# Reshaping a nanobody against a Methanocrinis HEAT repeat protein

The target is a HEAT repeat domain-containing protein from Methanocrinis.

Target sequence: MPSFIDEMNDTTAGLVLDLKYGPPEMRLDAAHALGETGDQRAVGPLIDALKDDDWMVREAIKDAVKKIRAEQLPARR

Starting nanobody, numbered sequentially along its chain: QVQLQESGGGLVQAGDSLRLSCAASGRTFNAEMMGWFRQAPGKEREFVAGIRWNKGRRHYADFVKGRFTISRDNVKNTVYLQMNSLKPEDTAVYYCAAIGLVEVGKEGKLTEYWGQGTQVTVSS

Modelled complex:
Amino acid sequence: MPSFIDEMNDTTAGLVLDLKYGPPEMRLDAAHALGETGDQRAVGPLIDALKDDDWMVREAIKDAVKKIRAEQLPARR
Amino acid sequence: QVQLQESGGGLVQAGDSLRLSCAASGRTFNAEMMGWFRQAPGKEREFVAGIRWNKGRRHYADFVKGRFTISRDNVKNTVYLQMNSLKPEDTAVYYCAAIGLVEVGKEGKLTEYWGQGTQVTVSS
């Protein structure tokens, strides 16, 4: 029953903080996890992070934004 | 609204320790992290350390890792920055921040609430 798995299931806000303030591998994992949440609240922070110094992190961010926006539900007719 | 009150700054000598405190009050802000930033004259404000609201995951900037420790008192809604082995390069105004995610339209934005800052001066 490893507790660090529970920490990886943080809220969207927690993942956004990992994306902004974490080391490269944490930022990469956070970008992937945010994409998996489907939470539109992550899109702004993801876009703000596109200037990341790490090439792989930038690609993960782009993929996450595309995934979240592709899963958007209609707001109304 | 969140109100942040910093304390603990001052003038110390190189090698000394100093402990900063920041008390948060207010019930309408749902901060995910509290932390510390600093700004030296002529420089941009830079991240120093942060601690997540729940379960206390900590983040440190590379330049302070090992010398500074962030901690939190959950009962008092207070965060502390223990600064050891201070160097003249650590001279700056230190700002407490509460950081949370809010919605702006459909997409979120990190929002920061800042204290007024406390001066730390390290003489050689």

All structures here are computer predictions, and every outcome is calculated from their interfaces rather than measured.

## 1. K55→N

One would expect the K55→N mutant to bind about as tightly as the starting nanobody, which remains the template, the best design so far. In CDR2, K55 has no stable partner, and the shorter, neutral asparagine only grazes the target's D10. With so little contact either way, this position seems to contribute little here.

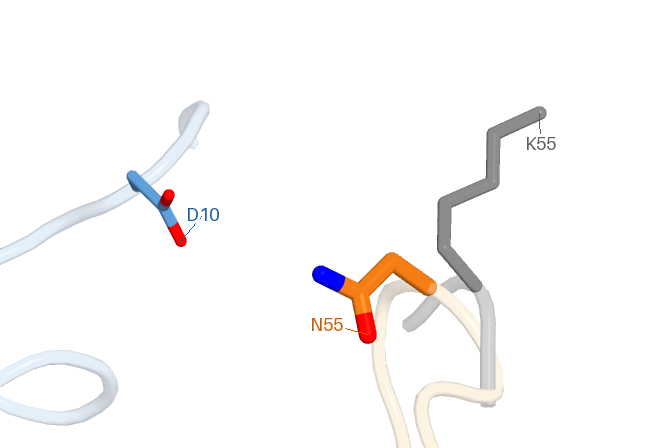
K55→N beside the target's D10, with the old side chain gray, the new one orange and target residues blue. Only one of the repeated predictions is pictured each time, with dashes for its possible hydrogen bonds; a bond that most other predictions lack is treated as absent in the text.

## 2. R57→K, E107→T and G108→L

When you put R57→K, E107→T and G108→L into the binder, predicted affinity rises, and this mutant becomes the template. CDR2's K57 keeps the salt bridge to the target's D18. In CDR3, T107 trades contacts with target residues V43 and R69 for hydrogen bonds to the backbone of R41 and G44.

Where glycine only brushed the target, L108 lies against R41 and forms a backbone-to-backbone hydrogen bond with it. The binder's E103 also gains a salt bridge to R41. A better-seated CDR3 is a plausible explanation, though no single replacement can take the credit.

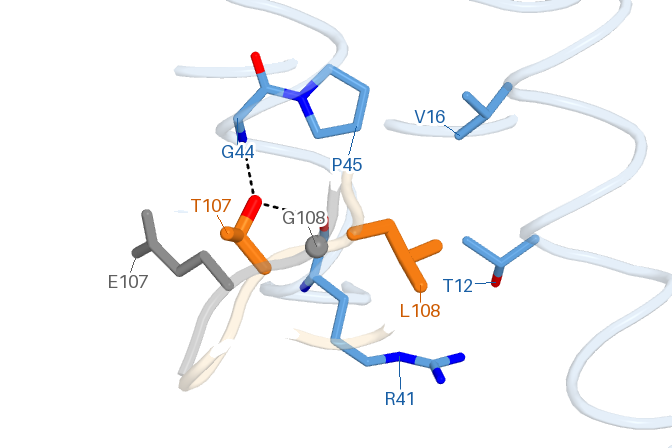
E107→T and G108→L near target residues T12, V16, R41, G44 and P45, with the old binder overlaid on the new pose.

## 3. H59→N, L101→H and L110→R

With H59→N, L101→H and L110→R on the binder, predicted binding is far below the template's. No reliable pose emerges, so only the old contacts offer clues. CDR2's H59 hydrogen-bonds to the target's D18, while CDR3's L101 rests against A13 and L17, and L110 against K20. Polar side chains may suit those leucine sites poorly, particularly an arginine beside a lysine, but the effects cannot be separated.

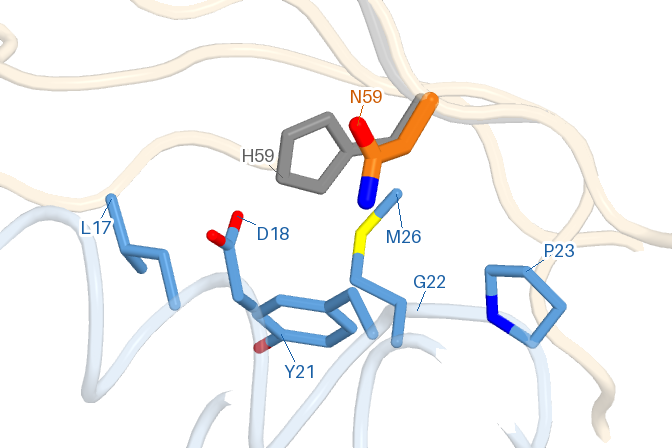
H59→N near target residues L17, D18, Y21 and M26, with the mutant overlaid on the template's pose.

## 4. R52→T, K57→R and L110→Q

One would expect the mutant carrying R52→T, K57→R and L110→Q to bind more weakly than the template. CDR2's R52 forms a salt bridge with the target's D10 and touches L17, whereas the short threonine holds neither. R57 preserves the bridge to D18, and Q110 adds hydrogen bonds to the target's K20 and Y21. These may not make up for the missing arginine contacts and T107's lost bond to the target's R41.

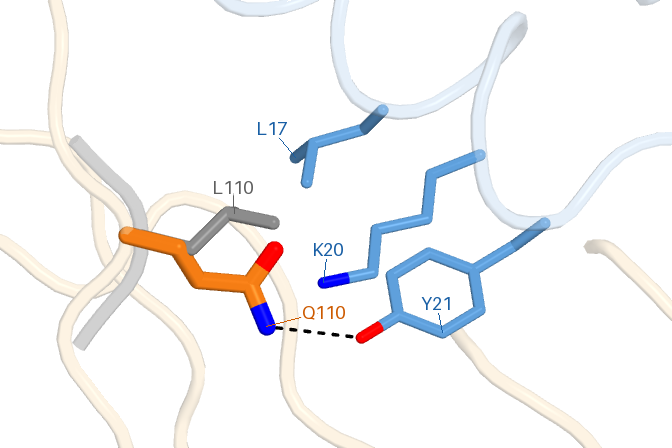
L110→Q beside target residues L17, K20 and Y21.

## 5. K106→G and E112→K

When you introduce K106→G and E112→K, both in CDR3, computed affinity rises, making this the new template. Glycine gives up the lysine's packing against the target's Q40, and residue 112 only skims Y21 with either charge. Elsewhere, the binder's E32 gains contact with the target's G14 and L17, while R52 shifts from L17 to G14. The local contacts do not explain the improvement, which may be indirect.

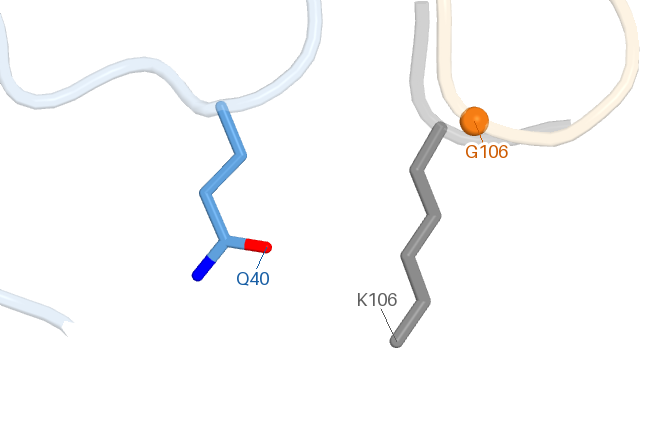
K106→G beside the target's Q40.

## 6. K57→N and L110→F

With K57→N and L110→F, modelled binding is level with the template, which is kept. Asparagine gives up K57's salt bridge to the target's D18, and the binder's R52 loses its own. F110 stays against the target's K20 and trades L17 for V16, while T107 and L108 gain contacts with the target's G44 and P45. Gains in CDR3 may offset losses in CDR2.

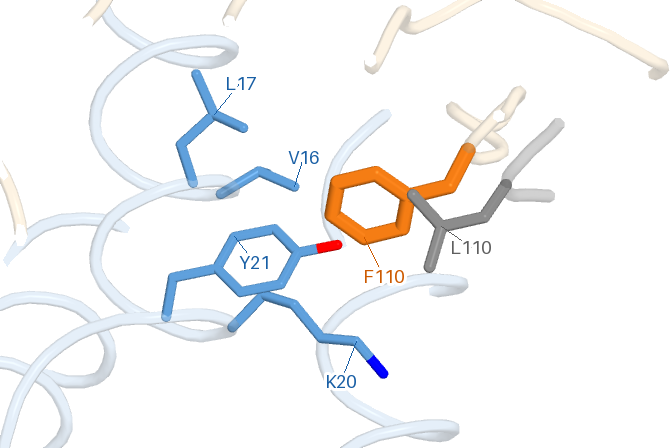
L110→F among target residues V16, L17, K20 and Y21.

## 7. E103→F and L108→F

The E103→F, L108→F mutant would be expected to bind more weakly than the template. F103 still lies against the target's R41 but cannot form glutamate's salt bridge. F108 retains leucine's contacts and also reaches the target's P45. The lost charge pair is a likely cost, although the bulkier ring at 108 could share the blame.

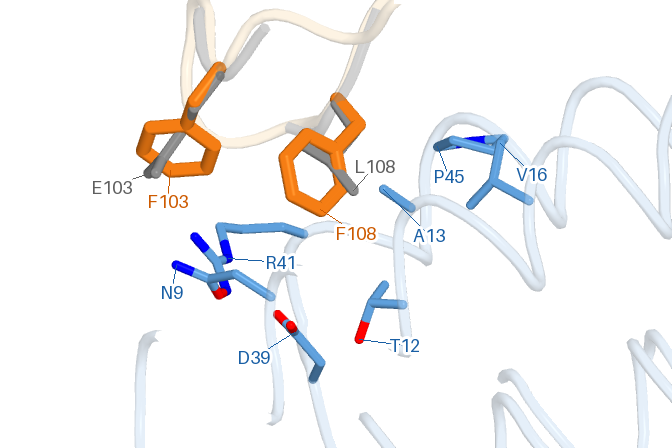
E103→F and L108→F near target residues T12, D39, R41 and P45.

## 8. L108→R

When you put L108→R into the binder, predicted affinity falls. Arginine keeps the backbone bond to the target's R41 and adds a hydrogen bond to N9, but it loses contact with T12 and brings a positive charge close to R41. The pose shifts, and the binder's R52 loses its bridge to D18. Charge repulsion probably makes arginine a poorer fit than leucine.

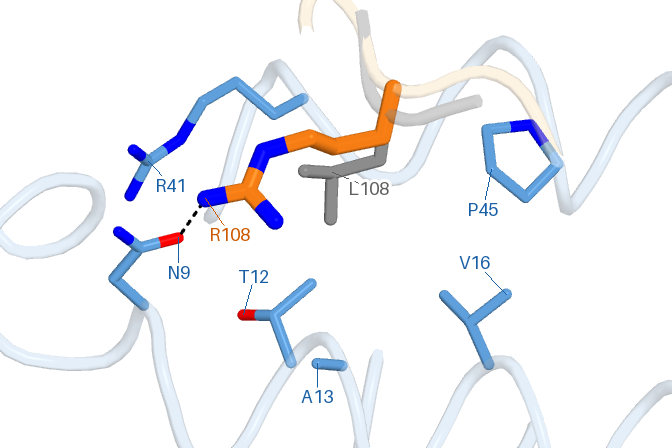
L108→R near target residues N9, T12, R41 and P45.

## 9. M33→W, G106→D and L110→E

With M33→W, G106→D and L110→E, predicted binding is flat, and the template stands. In CDR1, W33 touches the target's L17 and Y21 just as methionine does, and D106 stays at the fringe. E110 gives up L17 but forms a salt bridge with the target's K20. The binder's K112 now also sits near K20, so repulsion may cancel part of that benefit.

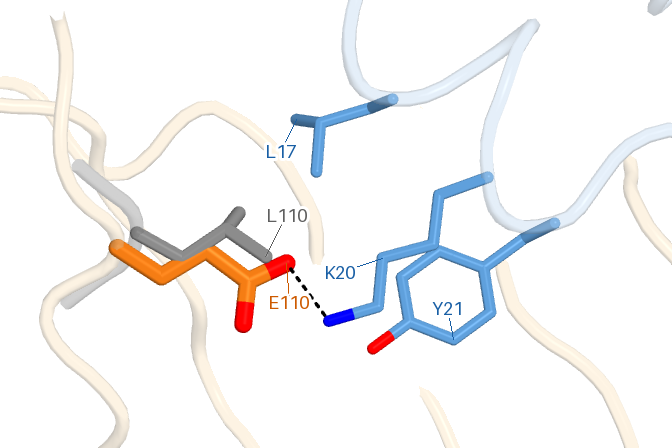
L110→E beside target residues L17, K20 and Y21.

## 10. E32→W and L108→Q

One would expect the E32→W, L108→Q mutant to bind far more weakly than the template. Its position on the target is uncertain. In the template, CDR1's E32 hydrogen-bonds to the target's T11 and lies against A13, G14 and L17, where tryptophan may be too large. Glutamine also makes the contact with the target's T12 and R41 more polar. Either change could be responsible.

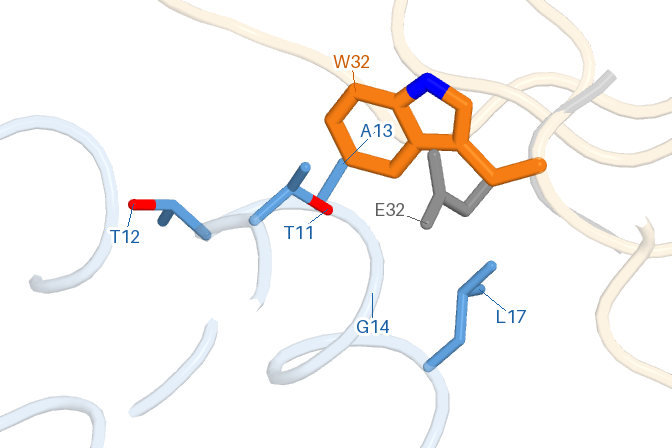
E32→W near target residues T11, A13, G14 and L17, with the mutant overlaid on the template's pose.

## 11. K55→R

When you make the K55→R replacement, predicted affinity holds, and the template is unchanged. K55 now touches the target's E7 and hydrogen-bonds to its backbone. Arginine exchanges this for a salt bridge with D10, apparently an even trade along this acidic stretch.

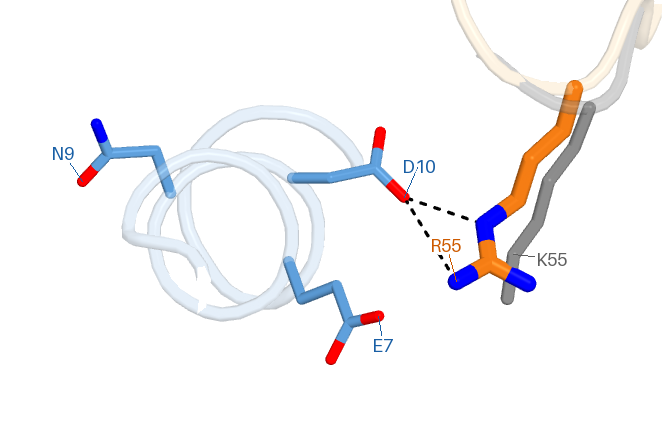
K55→R near target residues E7, N9 and D10.

## 12. L101→W

With L101→W alone, computed binding drops far below the template's. Tryptophan keeps leucine's contacts with the target's A13, V16 and L17, reaches P45 and hydrogen-bonds to the A13 backbone. Contacts elsewhere are both gained and lost, and none of this explains so large a drop. The ring may be too bulky for the site: touching more residues need not mean fitting better.

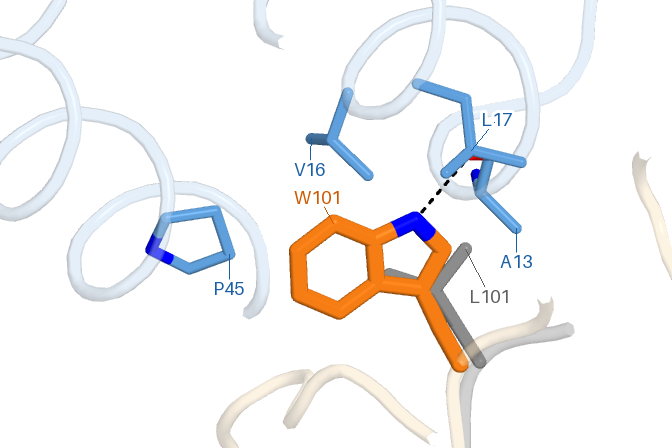
L101→W against target residues A13, V16, L17 and P45.

## 13. R52→V and K112→P

One would expect the R52→V, K112→P mutant to bind about as tightly as the template, which is retained. Valine loses the salt bridges to the target's D10 and D18 and rests against L17, while proline gives up only a glancing contact with Y21. The pose shifts, bringing T107 and L108 to the target's G44 and P45. Compensation of this kind may make R52's charge dispensable in some settings.

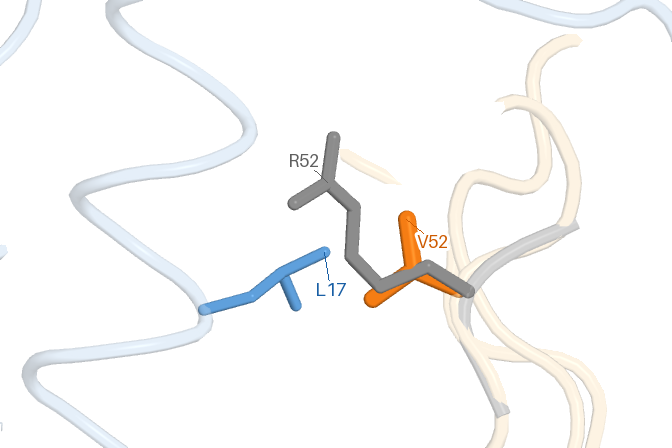
R52→V beside the target's L17, with the old binder overlaid on the new pose.

## 14. E32→N

When you put E32→N into the binder, predicted affinity rises, and the mutant becomes the template. The smaller, neutral side chain keeps contact with the target's L17, releases T11, A13 and G14, and hydrogen-bonds to the backbone of I5. The binder's A31 now meets the target's F4, and R52 gains a salt bridge to E7, although H59 loses its bond to D18. Removing a negative charge may let the target's acidic N-terminal segment settle against the nanobody.

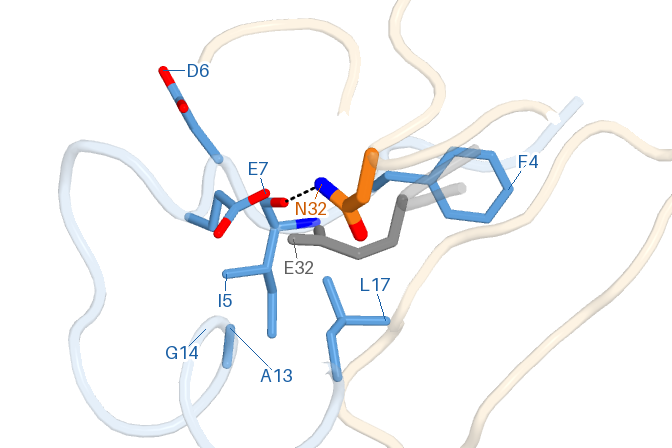
E32→N among target residues F4, I5, D6, E7 and L17.

## 15. A31→V and L101→V

With A31→V and L101→V, modelled binding is flat, so the template stays. V31 touches the target's F4 as alanine does. V101 keeps a backbone bond to the target's I5 and contacts with A13 and L17, but falls short of V16. The binder's T111 and Y113 lose their contacts with F4 and M1, respectively. A smaller aliphatic residue seems tolerable at 101, at least in this pairing.

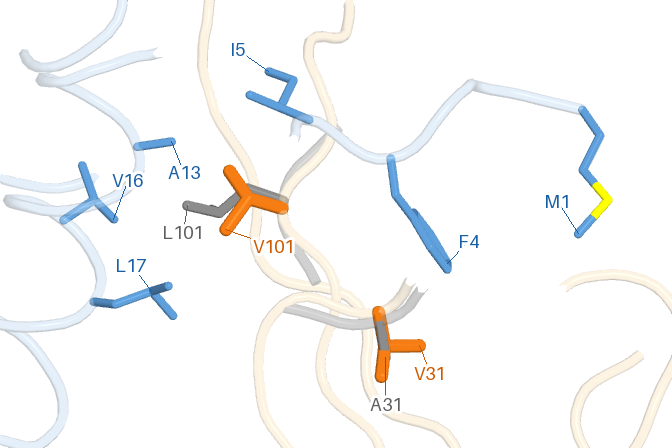
A31→V and L101→V near target residues F4, I5, A13, V16 and L17.

## 16. R52→K, L101→I and L108→E

One would expect the R52→K, L101→I, L108→E mutant to bind far more weakly than the template. It yields no dependable pose. Lysine may not reproduce R52's simultaneous bonds to the target's E7, D18 and G14 backbone. Isoleucine reshapes a hydrophobic contact, and glutamate puts a charge where leucine lies against the target's T12 and R41. Their individual costs are unknown.

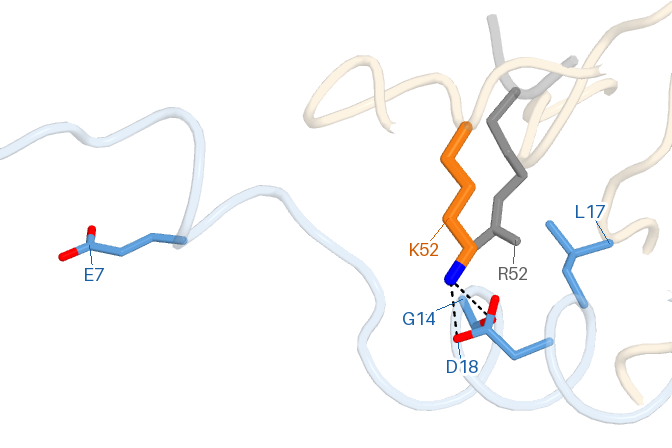
R52→K near target residues E7, G14, L17 and D18.

## What the predictions favor

The best design is mutant 14, which carries E32→N, R57→K, K106→G, E107→T, G108→L and E112→K. It has a confidently modelled interface and is predicted to bind far better than the starting nanobody.

Final sequence: QVQLQESGGGLVQAGDSLRLSCAASGRTFNANMMGWFRQAPGKEREFVAGIRWNKGKRHYADFVKGRFTISRDNVKNTVYLQMNSLKPEDTAVYYCAAIGLVEVGGTLKLTKYWGQGTQVTVSS

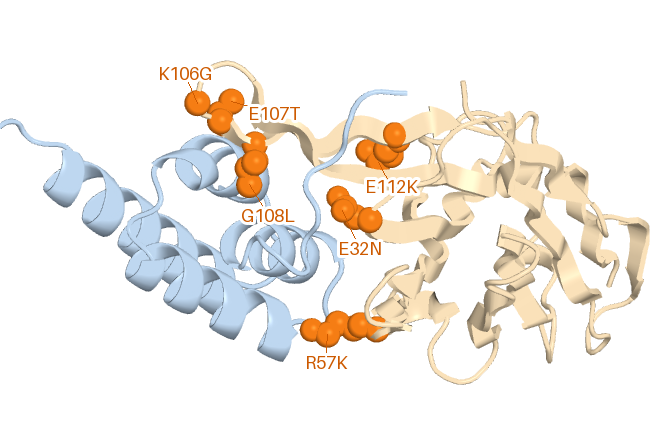
The final complex, with the target pale blue, the binder pale orange and side chains that differ from the start as orange spheres.

The predictions favor a hydrophobic and aromatic surface around the target's Y21, supplied by the binder's M33, F37, F47, H59, I99 and L110. Against the target's A13, V16 and L17, they favor a modest aliphatic residue at 101, such as leucine or valine. Around the target's R41, the preferred arrangement is an acidic E103, a backbone-bonding T107 and a nonpolar L108.

The target's N-terminal segment suits a small, neutral hydrogen-bonding residue, asparagine, at binder position 32, with A31, V102, T111 and Y113 gathered around its F4. The target's acidic E7 and D18 are matched by the binder's R52, helped at D18 by K57, although each can be replaced without a predicted penalty in some combinations. Positions 55 and 110 accept varied chemistry.

The clearest things to avoid are tryptophan at 101 and arginine at 108, each unfavorable on its own. Tryptophan at 32, other polar residues at 108 and loss of the acid at 103 are also suspect, but appear only alongside other replacements.